# An antibody Fv against a UPF0033 domain protein

The starting design is an antibody Fv that sits across a strand and a neighbouring helix of its target, a UPF0033 domain-containing protein from Candidatus Synechococcus spongiarum. Every structure and every effect on binding described here comes from computer prediction, with nothing measured.

Target: MGLDLRGVPCPLNAVRCQLAFEKLTVGEGLRVTLDSGEPLESVVRQFLDAGQQVDVEINSEQDATVLVTRLSP

Starting design: VH: EVQLVQSGAEVKKPGASVKVSCKASGYTFTDYDIHWVRQAPGQGLEWIGGISPGEPFKYYRRKFQGRVTMTADTSTSTVYMELSSLRSEDTAVYYCARALGGSYDLSSALAYWGQGTLVTVSS VL: DVQVTQSPSSLSASVGDRVTITCRSSQSVTRSNGKKKLSWYLHKPGKAPQLLIYDDSNRFSGVPDRFSGSGSGTDFTLTISSLQPEDFATYYCLQYWSLLRTFGQGTKVEIK

Computed backbone of the complex, before any changes:
């Protein structure tokens, strides 16, 4: 399950991540590719603050792929 | 006083795995990220990734995807980095380093360093 | 791919000399709050790297006053105002604008 949000500005990128995340059950993951800097950092903070697992594969200085694993309902 | 003490040198064959430990003391372990950096013989420093021990958060360069695993044990204040499917080009000194700023700051310098762990991969 | 390039690759200098090392990033390392996410490290064989300067110009705790950093845009400079015998080492810059850390290739400072 993947989402490519490169070129999508804040806060729309965060909203789209949240909508996709809400479709997950506990243990499922969402993969999202985001621009580096504030788009990436705000999405990371959003899901960590919500108590979810976050792993980041850094593709380059320009973008990264975030894997969010749902840990709680 | 902040200290990071790493496990001892390892000699491995190609295809094996190595797990390097980094025991932290002198600060609140869960408040700061730990990063991993390596230096191959005759080469410069290469950043591998980082882990936030207080949160389920890890980040790493894509070149290490599927080969690097970072874990933290808060009961012992220890971070581990495991590198699998070893190749001769993985021969390097591996360093752990604590971020200068707390885990809330994702763009922080590397302030305190472990002594390094030599990993040698040879047939 | 974004590059961080140091110059020179090596230099020879005498004790007491003023030494300047430069680091160029192919992209700006300045965040929206104005902080410049570039740091400098000293590394001697067999020892751990040591942080000298962070966020462009701030000396880390315990670092002697002879070390200073400055920069603008993409160009950054480490200056050693009066080289000491213990300053023989390889120096690295590091960019950390986002999660990715990228080291420069290093500058070896040799005593003449």
């Amino acid at each position: 399950m993947g989402l490519d949000l490169r070129g999508v500005p804040c806060p729309l990128n965060a909203v789209r991540c949240q909508l996709a995340f809400e479709k997950l059950t506990v243990g499922e993951g969402l993969r999202v590719t985001l621009d580096s800097g504030e788009p990436l950092e705000s999405v990371v903070r959003q899901f960590l603050d919500a108590g979810q697992q976050v792993d980041v594969e850094i593709n380059s200085e320009q973008d990264a792929t975030v894997l969010v694993t749902r840990l709680s309902p | 006083e902040v200290q990071l003490v790493q496990s001892g040198a390892e000699v491995k064959k190609p295809g094996a795995s190595v797990k390097v430990s980094c025991k932290a003391s002198g600060y609140t372990f869960t408040d700061y990220d730990i990063h991993w950096v390596r230096q191959a013989p005759g080469q410069g420093l290469e950043w591998i990734g980082g882990i936030s021990p207080g949160e389920p958060f890890k980040y790493y360069r894509r070149k290490f995807q599927g080969r690097v695993t970072m874990t933290a044990d808060t009961s012992t204040s220890t971070v581990y980095m495991e590198l699998s499917s070893l190749r001769s080009e993985d021969t390097a000194v591996y360093y752990c380093a604590r971020a200068l700023g707390g885990s809330y700051d994702l763009s922080s310098a590397l302030a305190y360093w472990g002594q390094g762990t030599l990993v040698t991969v040879s047939s | 791919d974004v590059q961080v390039t140091q110059s020179p690759s090596s230099l020879s200098a005498s004790v007491g000399d003023r030494v300047t090392i430069t680091c160029r990033s192919s992209q700006s390392v300045t965040r929206s709050n104005g902080k410049k996410k570039l740091s400098w490290y000293l590394h001697k064989p067999g020892k751990a790297p040591q942080l000298l300067i962070y966020d462009d110009s701030n000396r880390f705790s315990g670092v002697p006053d002879r070390f200073s950093g400055s920069g603008s845009g993409t160009d950054f400079t480490l200056t050693i105002s009066s080289l000491q015998p213990e300053d023989f080492a390889t120096y690295y810059c590091l960019q950390y604008w986002s999660l990715l850390r990228t080291f420069g290739q290093g500058t070896k400072v040799e005593i003449k």

Numbering is sequential along each chain. Heavy-chain Pro56, Lys58, Tyr60 and Arg62 pair backbone to backbone with the target strand at Val54, Val56 and Ile58. Heavy-chain Phe57 and light-chain Leu99 cover the hydrophobic surface between strand and helix, while other light-chain residues reach the target loops around Gly37 and Glu61.

Each mutant is built from and compared with the template, meaning the best design so far.

## The strand and the hydrophobic surface beside it

What follows from heavy-chain Phe57Tyr/Lys58His with light-chain Trp97Asn/Leu99Ile? In the template, heavy-chain Phe57 touches target Val44, Leu48, Val54 and Val56, and its neighbour Lys58 pairs with the strand. Light-chain Trp97 rests on target Ser36 and Gly37, and light-chain Leu99 on Leu40, Val56 and Ile58.

Predicted affinity is much lower, and the Fv can no longer be placed reliably. Adding polar groups at packing positions may be costly, but no single change can be blamed.

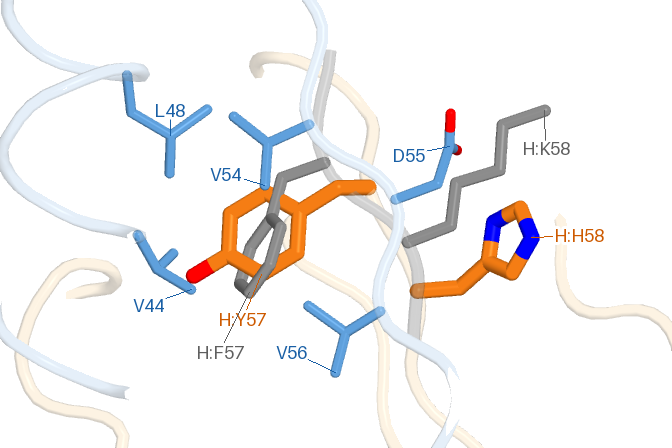
Heavy-chain Phe57Tyr/Lys58His is shown with old side chains gray, new ones orange, and target Val44, Leu48 and Val54 to Val56 blue. These views use one predicted model apiece and draw its polar contacts as dashes; the description keeps to bonds found in a majority of the models.

Light-chain Leu100 lies against target Ile58 and Glu61. How does Leu100Tyr fare on its own?

This one change lowers predicted affinity sharply. There is no dependable pose to inspect, though a plausible reading is that the longer, rigid ring fits poorly beside target Ile58.

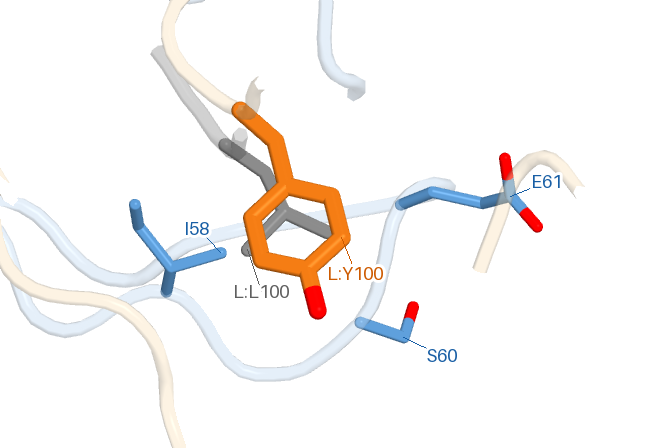
Light-chain Leu100Tyr appears beside target Ile58, Ser60 and Glu61.

What about heavy-chain Leu106Tyr with light-chain Leu99Met/Leu100Arg? The heavy-chain leucine touches target Glu41, and both light-chain leucines meet target Ile58.

Again predicted affinity is far lower, with the binding geometry uncertain. A charged arginine may suit this hydrophobic spot badly, although the other changes could also contribute.

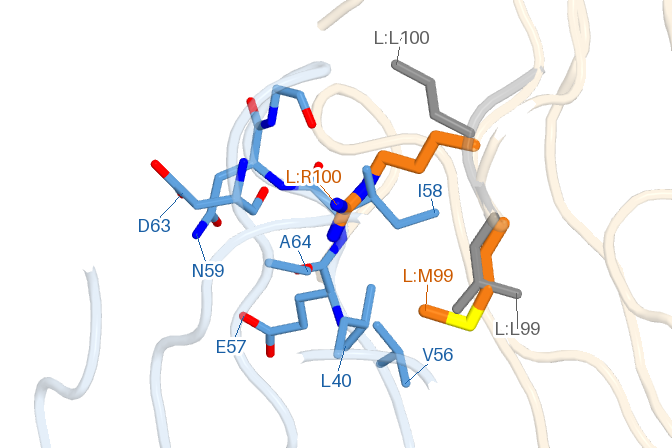
Light-chain Leu99Met/Leu100Arg is laid onto the template's pose near target Leu40, Val56 and Ile58.

Heavy-chain Phe57Leu/Lys58Ala with light-chain Leu99Val shrinks the strand-pairing lysine and both residues that cover target Val56. What is the effect?

The mutant has much lower predicted affinity, and its contacts cannot be read with confidence. Trimming all these side chains together may leave too little bulk between the target's helix and strand.

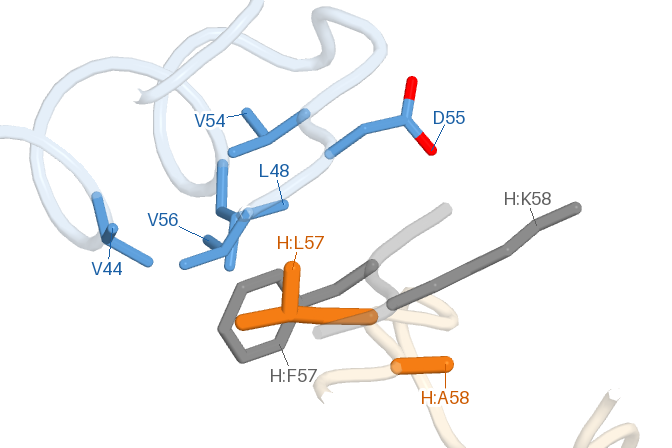
Heavy-chain Phe57Leu/Lys58Ala is drawn with target Val44, Leu48 and Val54 to Val56.

## The CDR loops around the helix and strand

Heavy-chain Leu100, in CDR-H3, makes no lasting contact with the target. Does Leu100Ala matter?

Predicted affinity is about the same, so the template stays. The alanine also makes no steady contact, which probably explains the tolerance. A salt bridge between heavy-chain Arg62 and target Glu57 disappears at no evident cost.

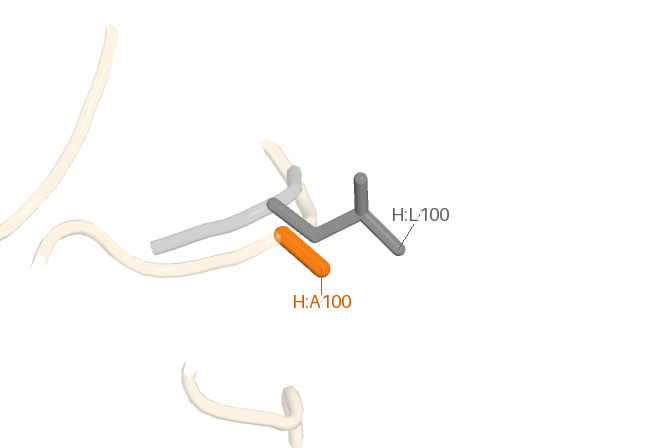
Heavy-chain Leu100Ala is shown with no target residue near enough to draw.

How does heavy-chain Pro56Asn/Leu106Arg with light-chain Ser32Asn/Leu99Ala compare? The proline meets target Gln53 and Val54, the heavy-chain leucine touches Glu41, the serine hydrogen-bonds to Glu38, and the light-chain leucine covers Leu40, Val56 and Ile58.

Predicted affinity is lower, and no trustworthy pose emerges. The alanine probably gives up hydrophobic packing, and the arginine might be repelled by target Arg45, but neither effect is isolated.

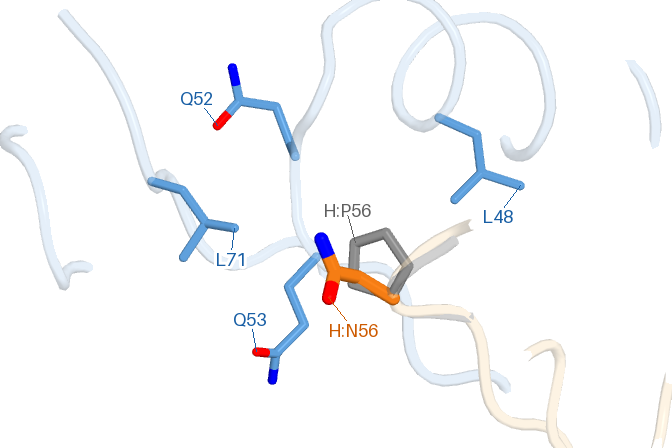
Heavy-chain Pro56Asn appears with target Leu48, Gln52, Gln53 and Leu71.

What comes of heavy-chain Phe57Leu/Leu106Phe with light-chain Leu99Phe? The outgoing phenylalanine spans target Val44, Leu48, Val54 and Val56, the heavy-chain leucine touches only Glu41, and the light-chain leucine meets Leu40, Val56 and Ile58.

Predicted affinity is much higher, and this mutant becomes the template. Heavy-chain Phe106 lies along target Glu41, Val44 and Arg45, while light-chain Phe99 contacts Leu40, Glu41, Val44 and Ile58. Heavy-chain Leu57 keeps its predecessor's partners except Val56, and heavy-chain Tyr104 gains a backbone hydrogen bond to target Arg45.

The broad new rings probably cover the helix more fully around target Val44, though credit belongs to the whole set. Heavy-chain Phe57Leu also appears in an earlier mutant with much lower predicted affinity, so its companions seem to matter.

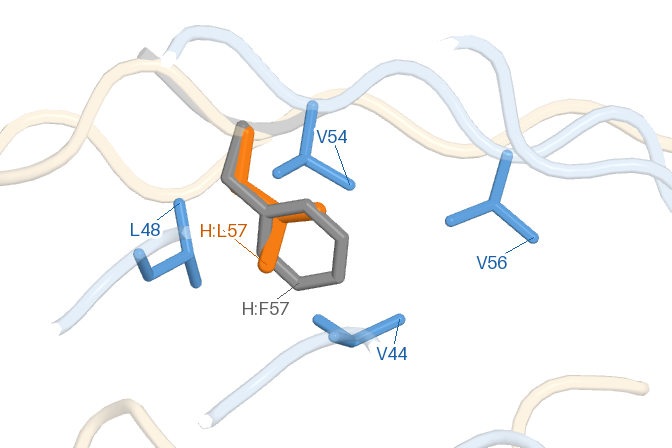
Heavy-chain Phe57Leu is shown among target Val44, Leu48, Val54 and Val56.

Light-chain Arg31 now forms salt bridges with target Glu38 and Glu41. What does Arg31Tyr do?

It leaves predicted affinity essentially unchanged and is not kept. The tyrosine leans against target Glu41 and hydrogen-bonds to it, perhaps making up for the lost charge pairs. Salt bridges at a protein surface also often contribute little, because water competes for both partners.

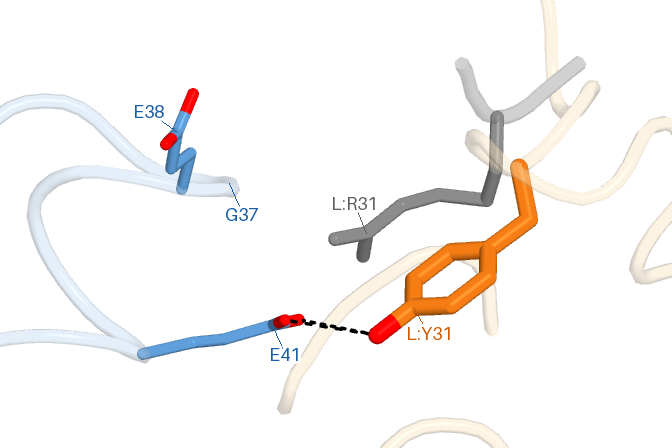
Light-chain Arg31Tyr is drawn beside target Gly37, Glu38 and Glu41.

What happens with heavy-chain Pro56Asn/Lys58Thr/Tyr104Gly and light-chain Trp97Phe? The proline touches target Leu48 and Gln53 and, like the lysine, pairs with the strand. The tyrosine contacts target Arg45, Leu48 and Asp49, and the tryptophan covers Ser36 and Gly37.

The result is lower predicted affinity. Strand pairing survives, and heavy-chain Thr58 adds a hydrogen bond to target Asp55. However, heavy-chain Asn56 loses Leu48, heavy-chain Gly104 only grazes Arg45, and light-chain Phe97 scarcely reaches the target. The lost packing likely outweighs the new polar contacts.

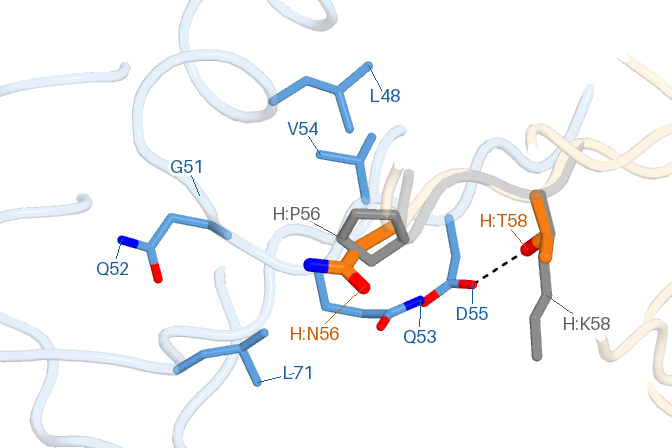
Heavy-chain Pro56Asn/Lys58Thr appears with target Leu48 and Gly51 to Asp55.

Heavy-chain Leu57 nestles against target Val44, Leu48 and Val54. Which way does Leu57Tyr move the prediction?

Predicted affinity comes out lower. The tyrosine loses target Val44, and heavy-chain Pro56 loses its packing and its backbone bond to Val54, although heavy-chain Lys58 gains a salt bridge to Asp55. The larger, hydroxyl-tipped ring appears to disturb this end of the strand pairing.

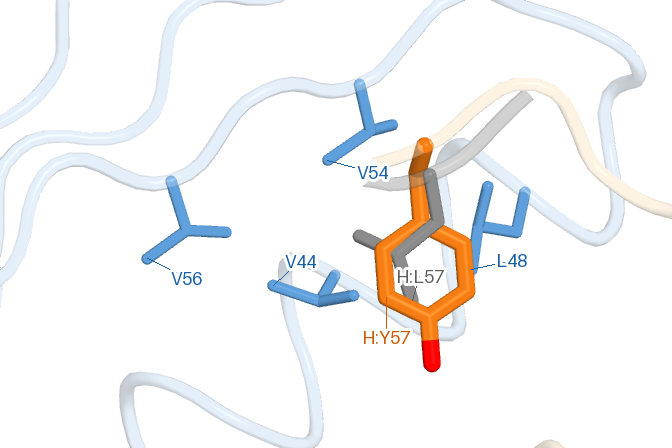
Heavy-chain Leu57Tyr is shown against target Val44, Leu48, Val54 and Val56.

## The charged rim and its neighbours

Light-chain Ser32 has no steady partner on the target in this template. What is expected of Ser32Thr?

Predicted affinity holds about level, and the serine stays. Threonine finds no partner either. Light-chain Arg31 loses its salt bridge to target Glu38, suggesting that this pair adds little.

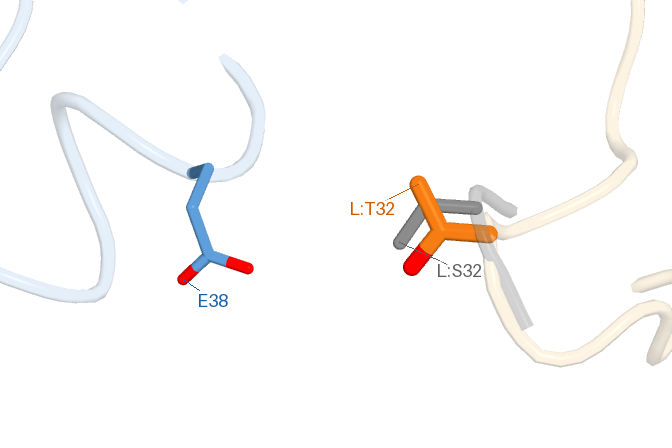
Light-chain Ser32Thr is drawn near target Glu38.

How does heavy-chain Tyr59Val/Phe106Lys with light-chain Arg31Lys/Leu100Met fare? The tyrosine touches target Val56, the phenylalanine lies along the helix, the arginine pairs with Glu38 and Glu41, and the leucine meets Ile58 and Glu61.

This mutant's predicted affinity is lower. Heavy-chain Val59 and light-chain Met100 still touch the strand, and light-chain Lys31 retains the bridge to target Glu41. Heavy-chain Lys106, however, gives up the helix packing and brings a positive charge close to target Arg45, a likely part of the cost.

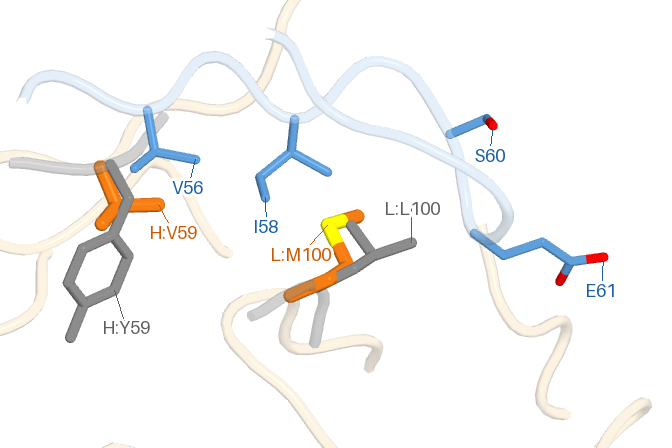
Light-chain Leu100Met and heavy-chain Tyr59Val appear with target Val56, Ile58, Ser60 and Glu61.

Light-chain Gln95, in CDR-L3, has no consistent target contact. Does Gln95His make a difference?

Predicted affinity is higher, and the change joins the template. Light-chain His95 and Gln27 both come to rest against target Glu61, while light-chain Asp1 no longer sits close to that like charge. Better packing or reduced repulsion could account for the gain.

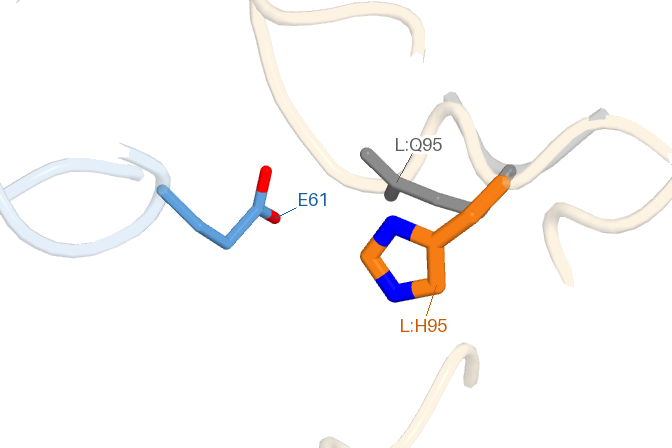
Light-chain Gln95His is shown next to target Glu61.

What results from heavy-chain Asp31Gly/Gly102Arg/Tyr104Asp with light-chain Arg31Gly? The first two positions make no steady target contact. The tyrosine engages target Arg45, Leu48 and Asp49, and the light-chain arginine pairs with Glu41.

Predicted affinity is higher again, and all these changes carry forward. Heavy-chain Asp104 keeps only the backbone hydrogen bond to target Arg45, and the other new residues have no stable partners. Light-chain Ser98 gains a hydrogen bond to target Glu41, while light-chain His95 loses Glu61 and heavy-chain Leu57 loses Val44. An acidic residue near target Arg45 might help, but the contacts do not explain the gain.

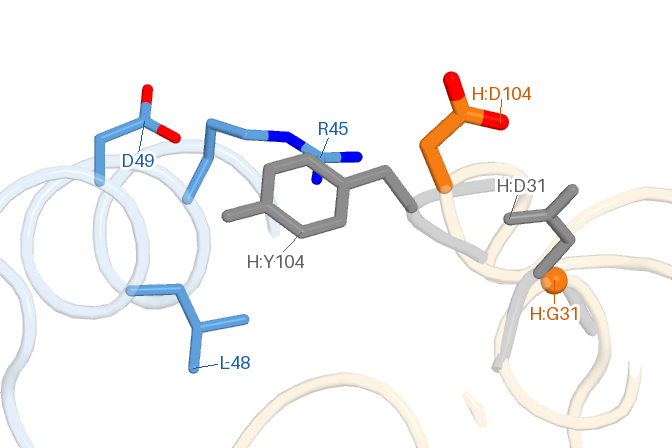
Heavy-chain Asp31Gly/Tyr104Asp is drawn with target Arg45, Leu48 and Asp49.

## The helix face

What is the effect of heavy-chain Pro56Leu/Phe106Val with light-chain Phe99Ile? The proline touches target Leu48 and Gln53, the heavy-chain ring covers Glu41, Val44 and Arg45, and the light-chain ring covers Leu40 and Val44.

Predicted affinity is far lower. Heavy-chain Leu56 keeps the strand pairing but trades target Leu48 for Gln52. Heavy-chain Val106 reaches only Glu41, and light-chain Ile99 touches Leu40 and Ile58. Neither meets target Val44, so these branched side chains seem too short to replace the rings.

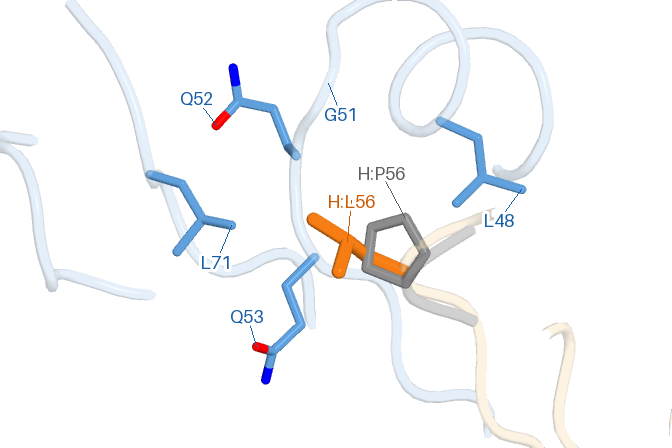
Heavy-chain Pro56Leu appears beside target Leu48, Gln52 and Gln53.

Heavy-chain Asp104Gly/Phe106Leu with light-chain Phe99Leu replaces the residue bonded to target Arg45 and both rings on Val44. How does it compare?

It gives lower predicted affinity. Heavy-chain Gly104 only brushes target Arg45, heavy-chain Leu106 touches just Glu41, and light-chain Leu99 shifts to Val56. Reduced coverage of the helix is again the likely reason.

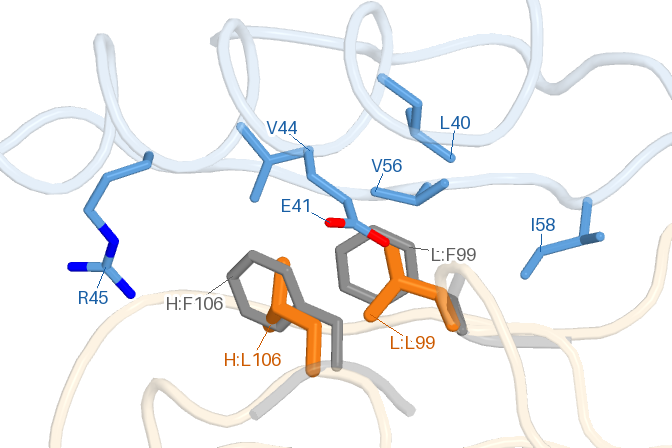
Light-chain Phe99Leu and heavy-chain Phe106Leu are shown with target Leu40, Glu41, Val44, Arg45, Val56 and Ile58.

## The whole interface

The best design combines heavy-chain Asp31Gly/Phe57Leu/Gly102Arg/Tyr104Asp/Leu106Phe with light-chain Arg31Gly/Gln95His/Leu99Phe. Its predicted affinity is much higher than the starting design's, and its interface is modelled with confidence.

Best design: VH: EVQLVQSGAEVKKPGASVKVSCKASGYTFTGYDIHWVRQAPGQGLEWIGGISPGEPLKYYRRKFQGRVTMTADTSTSTVYMELSSLRSEDTAVYYCARALGRSDDFSSALAYWGQGTLVTVSS VL: DVQVTQSPSSLSASVGDRVTITCRSSQSVTGSNGKKKLSWYLHKPGKAPQLLIYDDSNRFSGVPDRFSGSGSGTDFTLTISSLQPEDFATYYCLHYWSFLRTFGQGTKVEIK

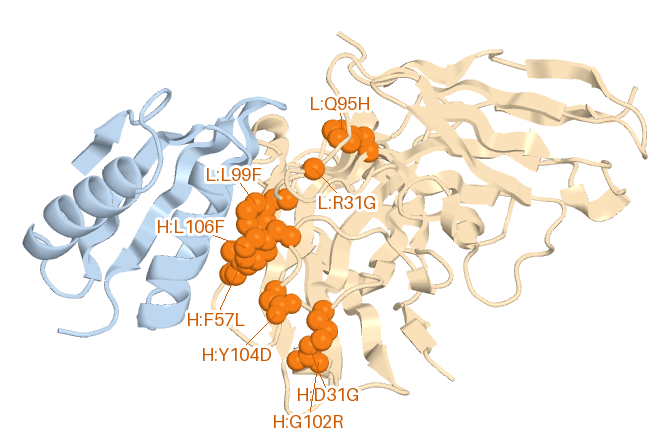
The whole complex shows the target in pale blue, the binder in pale orange, and side chains that differ from the start as orange spheres.

The predictions favor a binder that pairs with the target strand and covers the adjacent helix. Heavy-chain positions 56, 58, 60 and 62 supply the backbone pairing, with proline retained at 56 and leucine preferred over tyrosine at 57. Phenylalanines at heavy-chain 106 and light-chain 99, favored as a pair though never tested singly, converge on target Val44. Light-chain Trp97 covers target Ser36 and Gly37, and light-chain Leu100 provides aliphatic packing against Ile58.

At the rim, the predictions favor histidine at light-chain 95, accept aspartate at heavy-chain 104, and do not require the salt bridges of light-chain Arg31. They disfavor tyrosine at light-chain 100, along with combinations that shrink the two phenylalanines or put a positive charge at heavy-chain 106, beside target Arg45.